# Nanobody Design Against Twitching Motility Protein PilT

The target is twitching motility protein PilT from Clostridia, possibly a single domain of it.

Target sequence: MVKLISGKMGSGKTKRIIQLANEAMEKSAGHVVFIDDDKRHMYDLKHDLRFISMADYPVTSISEFLGFVCGVISNDYDIEHIFIDGLCKVMDCKVTQTPEFVSKLEEISKRYDISFIATISCDELPSELDGYLI

Starting nanobody, numbered sequentially along the chain: QVQLQESGGGSVQAGGSLKLSCAASGRTLSSYSIGWFRQAPGQDREFVATISPIDITTYADSVKGRFTISRDNAKNTGYLQMNSLKPEDTAVYYCAASTDFDIEYEEYVDYWGQGTQVTVSS

All structures and binding outcomes here are computed predictions, and none comes from an experiment.

## CDR1 and the end of the target chain

The first variant is Ser30→Asp, in the binder's CDR1. Ser30 forms a hydrogen bond to the backbone of target Leu133, in the loop that ends the chain. Against the running best, here the starting design, Ser30→Asp likely loses on binding. The variant has no reliable docked arrangement. Aspartate cannot donate a hydrogen bond as serine does, which may be the cause. Ser30 stays.

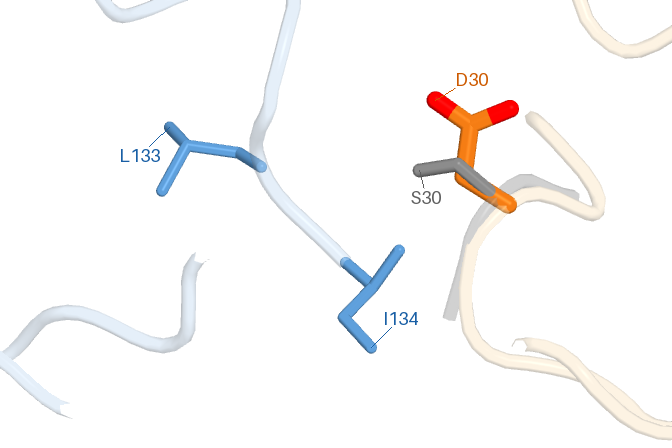
Ser30→Asp near target Leu133 and Ile134, with the old side chain in gray, the new one in orange and target residues in blue. Each close-up shows one of several predicted models, with close polar atoms joined by dashes; the text counts only contacts that most of the models share.

## CDR2 and the hydrophobic patch

Ile54→Lys changes a CDR2 residue that nestles against target Met1, Phe83 and Ile117, all in strands, and Leu20, in a helix. After this edit, the binder is predicted to hold the target more loosely than the running best does. Its placement becomes uncertain, probably in part because burying a charge among nonpolar side chains is costly.

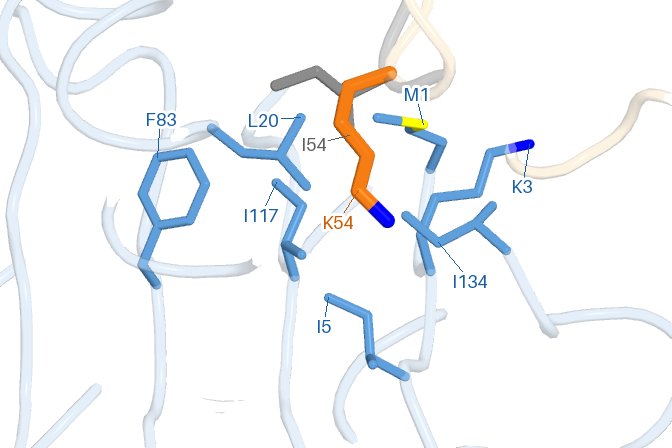
Ile54→Lys laid onto the earlier design's pose, with target residues including Met1, Leu20, Phe83 and Ile117.

Ile54→Val shortens the side chain in that same patch by one carbon. The change seems to hurt predicted binding, and no dependable pose emerges. Valine is still nonpolar and β-branched, so the likely problem is that it fills too little of the space.

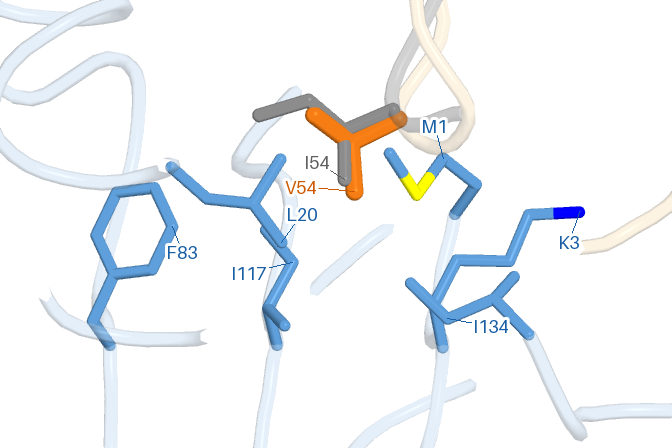
Ile54→Val, with target residues including Met1, Leu20, Phe83 and Ile117.

Next door, Pro53→Asp replaces a ring that rests against target Ile134. The edit is expected to weaken binding, and the variant cannot be placed with confidence. Aspartate plausibly costs both a nonpolar contact and the backbone restraint that shapes CDR2.

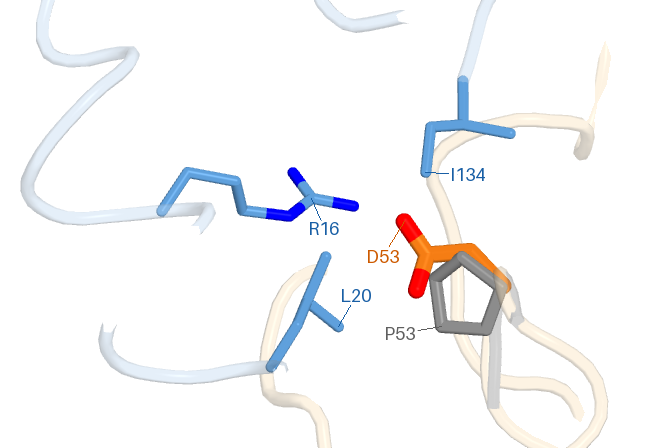
Pro53→Asp laid onto the earlier design's pose, with target Arg16, Leu20 and Ile134.

Ile54→Leu offers target Met1, Leu20, Phe83 and Ile117 a side chain of the same size with its branch moved outward. The variant's predicted grip on the target loosens, again without a settled pose. Together with valine, this suggests that the patch selects for shape as well as hydrophobicity. Pro53 and Ile54 both stay.

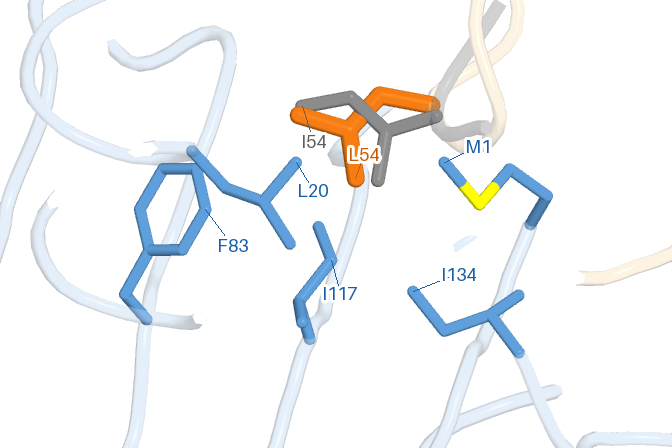
Ile54→Leu, with target Met1, Leu20, Phe83, Ile117 and Ile134.

## CDR3 and CDR1 along the target helix

Phe101→Glu alters the CDR3 residue that lies against Gln19 and Glu23 on the target helix. The variant's engagement with the target likely fades, and its position is poorly defined. A carboxylate here would remove a broad nonpolar surface and could be repelled by target Glu23. The edit is dropped.

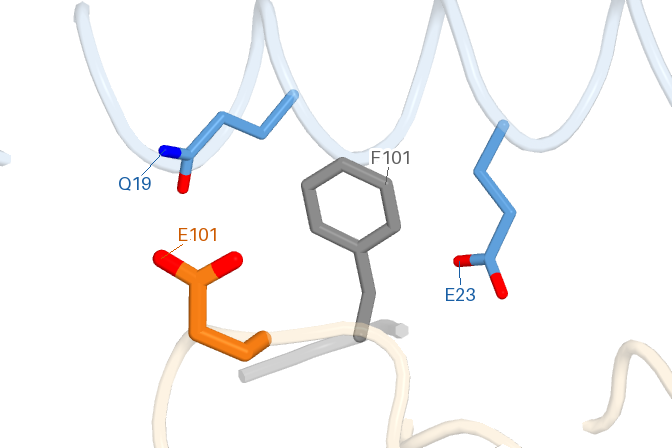
Phe101→Glu laid onto the earlier design's pose, with target Gln19 and Glu23.

Ser31→Pro changes a CDR1 residue that touches target Ile134 and hydrogen-bonds through its backbone to target Arg16. Against the running best, Ser31→Pro likely wins on binding. Pro31 keeps the Arg16 bond but loses the Ile134 contact, so the contacts do not explain the gain. Proline may stiffen the loop in a useful shape while leaving its carbonyl free to accept a hydrogen bond. This variant becomes the running best.

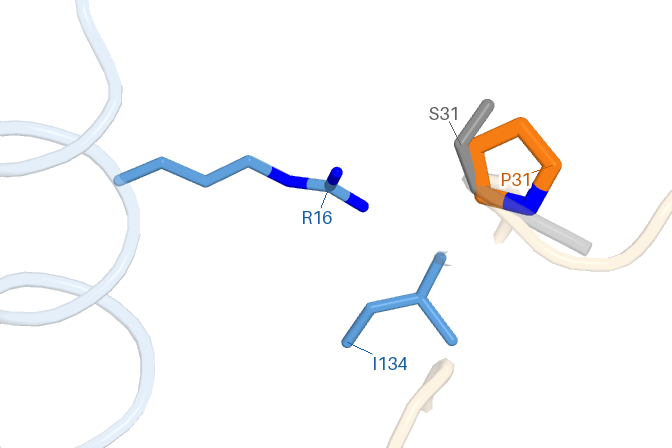
Ser31→Pro, with target Arg16 and Ile134.

Phe101→Leu puts a smaller, aliphatic side chain in place of the ring beside target Gln19 and Glu23. After this edit, the binder is predicted to hold the target more tightly than the running best does. Leu101 keeps both contacts and also reaches target Leu20. Elsewhere, binder Ser30 and Pro31 come to rest against target Ile134, and binder Ser52 gains a hydrogen bond to target Glu23. Leucine probably fits the helix more closely and lets the other loops settle in. The running best now carries Ser31→Pro + Phe101→Leu.

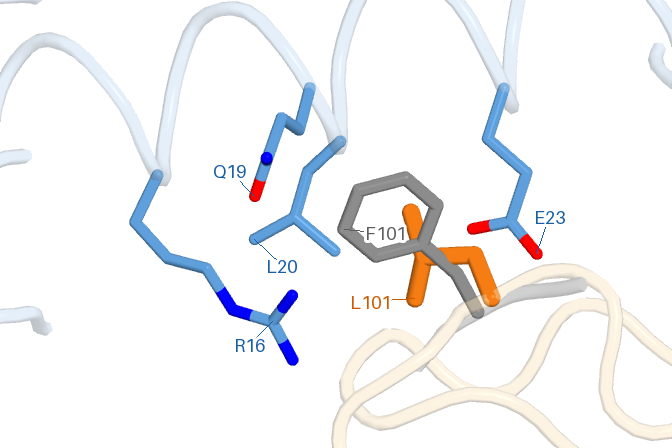
Phe101→Leu, with target Arg16, Gln19, Leu20 and Glu23.

## CDR1 beside Leu133 and Ile134

Ser30→Asp returns in this new background, where the serine both bonds to the backbone of target Leu133 and touches target Ile134. The change seems to hurt predicted binding. Asp30 only grazes those residues. Binder Asp55 gains contact with target Met1, but Pro31 leaves target Ile134, and the hydrogen bonds from binder Ser52 to target Glu23 and from the binder's Thr99 backbone to target Arg16 disappear. Losing the serine's anchor appears to shift the binder, with effects in all three loops.

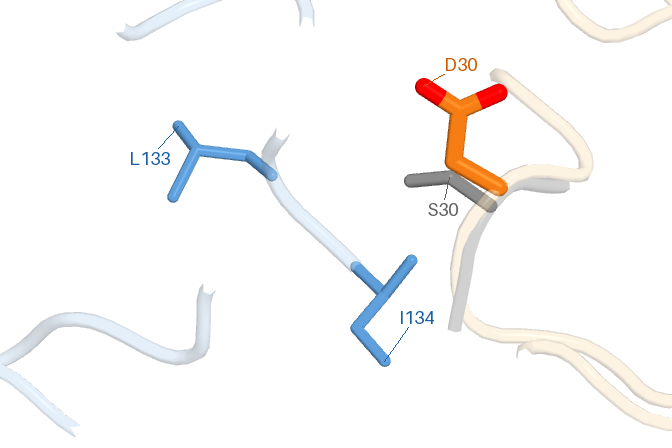
Ser30→Asp, with target Leu133 and Ile134.

Ser30→Leu presents a larger, nonpolar side chain to target Leu133 and Ile134. The edit is expected to weaken binding greatly, and no trustworthy pose is found. Although both neighbors are hydrophobic, the serine's hydrogen bond is to backbone, which suggests that a small polar group suits this spot better than added bulk. Ser30 is kept.

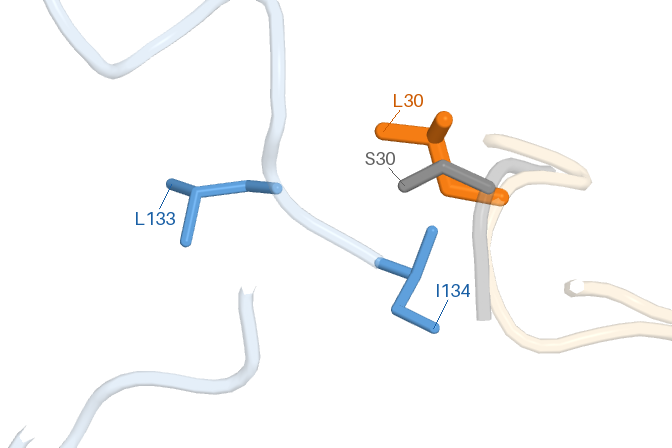
Ser30→Leu, with target Leu133 and Ile134.

## The CDR2 tip and the CDR3 loop

Ile54→Pro replaces the side chain lodged among target Met1, Leu20, Phe83 and Ile117. The variant's predicted grip loosens sharply, and its docking is unresolved. Like the other substitutes, proline presumably fails to reproduce isoleucine's fit, and a second consecutive proline may also distort the loop. Ile54 remains.

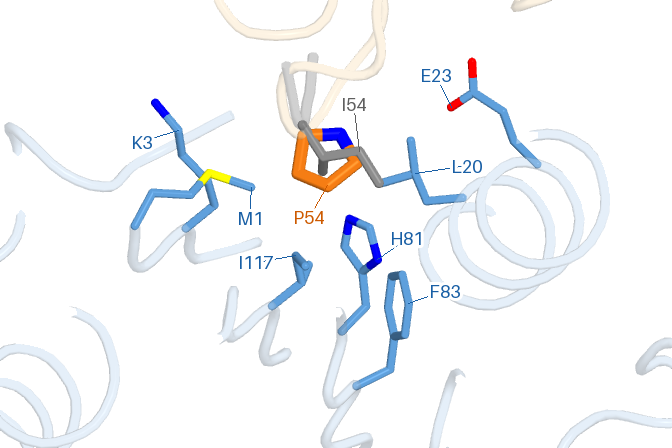
Ile54→Pro laid onto the earlier design's pose, with target residues including Met1, Leu20, Phe83 and Ile117.

Asp102→Arg reverses the charge of a CDR3 residue that has no lasting contact with the target. The variant's engagement with the target likely intensifies. Arg102 makes no lasting contact either, so direct interactions cannot account for the result. A positive charge might ease repulsion within this acidic loop or with target Glu23, but that is conjecture. The edit joins Pro31 and Leu101 in the running best.

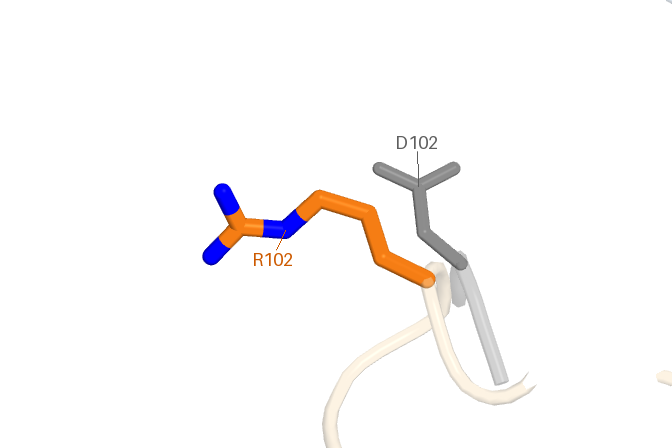
Asp102→Arg, with no target residue near enough to be drawn.

## Around target Ile134

Pro53→Val swaps the CDR2 ring against target Ile134 for a branched nonpolar side chain. Against the running best, Pro53→Val likely loses on binding by a wide margin. Val53 keeps the Ile134 contact and adds one with target Leu20, but binder Ser52 and Thr99 lose their hydrogen bonds to target Glu23 and Arg16. Proline's value thus seems to lie in the geometry it imposes, which extra nonpolar contact does not replace.

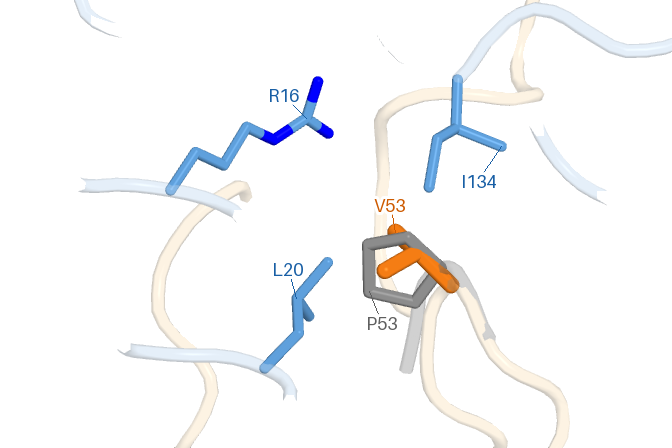
Pro53→Val, with target Arg16, Leu20 and Ile134.

Ser30→Ile places a β-branched side chain where serine bonds to target Leu133 and touches Ile134. After this edit, the binder is predicted to hold the target far more loosely than the running best does. No convincing pose forms. Aspartate, leucine and isoleucine are all larger than serine and all lack its hydroxyl, and either difference could be responsible.

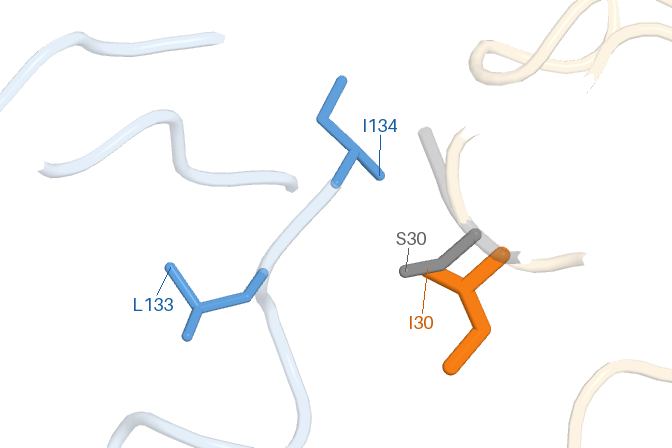
Ser30→Ile, with target Leu133 and Ile134.

Pro53→Leu puts a longer side chain at the proline's contact with target Ile134. The change seems to hurt predicted binding badly. Leu53 touches target Leu20 instead, and the interface rearranges. Binder Leu101 gains a backbone hydrogen bond to target Glu23 and a contact with Ala24, but binder Asp100 comes close to the like-charged Glu23. Binder Ser30 leaves target Ile134, while Pro31 and Ser52 lose their bonds to target Arg16 and Glu23. As with valine, removing the ring apparently puts the loops out of register. Pro53 and Ser30 are retained.

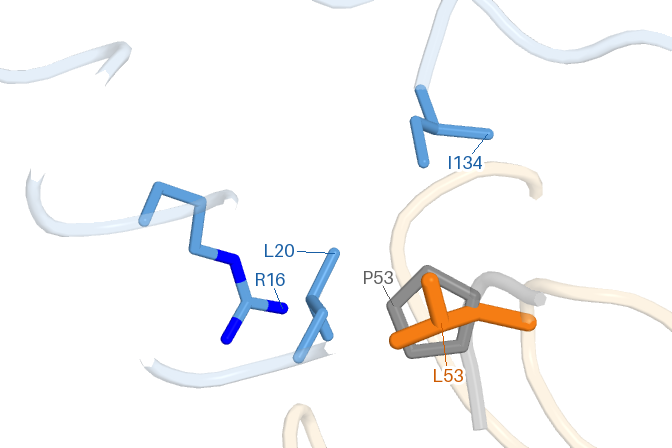
Pro53→Leu, with target Arg16, Leu20 and Ile134.

## The edge of the patch near Met1

Asp55→Leu changes a CDR2 residue that only brushes target Met1 and Lys3. The edit is expected to weaken binding. Leu55 does settle against Met1, so the new contact does not explain the loss. Aspartate may help shape the turn or offer a weak attraction to target Lys3. The edit is not kept.

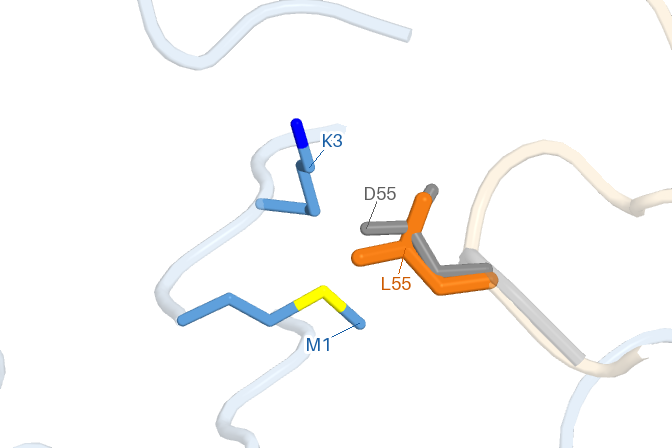
Asp55→Leu, with target Met1 and Lys3.

## The whole interface

The best design overall is Ser31→Pro + Phe101→Leu + Asp102→Arg. It is predicted to bind far better than the starting design, with moderate confidence in the modelled interface.

Its sequence: QVQLQESGGGSVQAGGSLKLSCAASGRTLSPYSIGWFRQAPGQDREFVATISPIDITTYADSVKGRFTISRDNAKNTGYLQMNSLKPEDTAVYYCAASTDLRIEYEEYVDYWGQGTQVTVSS

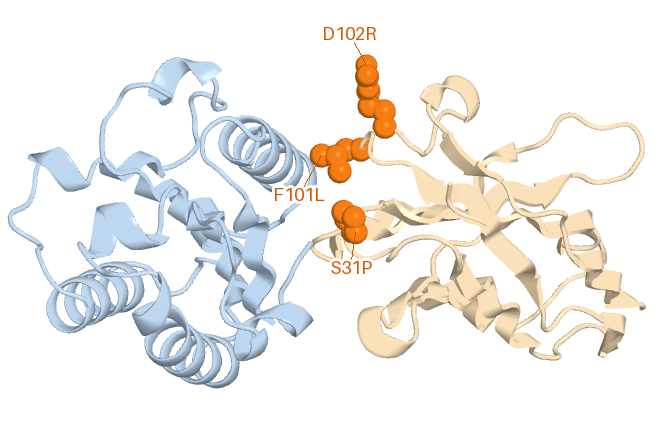
The whole final complex, with the target in pale blue, the binder in pale orange and the side chains that differ from the start as orange spheres.

The predictions favor a binder that fills the target's Met1, Leu20, Phe83 and Ile117 patch with isoleucine at position 54, beside a proline at 53. At the end of the target chain, they favor a small hydrogen-bonding serine at binder position 30 and a proline at 31, both against target Ile134.

Along the target helix, they favor leucine at binder position 101, against Gln19, Leu20 and Glu23. The backbones of binder Pro31 and Thr99 bond to target Arg16, Ser52 bonds to target Glu23, Thr58 bonds to target Lys27, and Ile56 lies across target Glu23, Ala24 and Lys27. Positions 52, 56, 58 and 99 are never varied, so their best side chains remain unknown. At the margins, arginine is preferred to aspartate at 102, and aspartate to leucine at 55.

The predictions argue against acidic residues at binder positions 30, 53 and 101, bulk at 30, and even conservative replacements of Ile54. They also discourage adding hydrophobic contact for its own sake, since the variants that gain it at 53 and 55 all fare worse.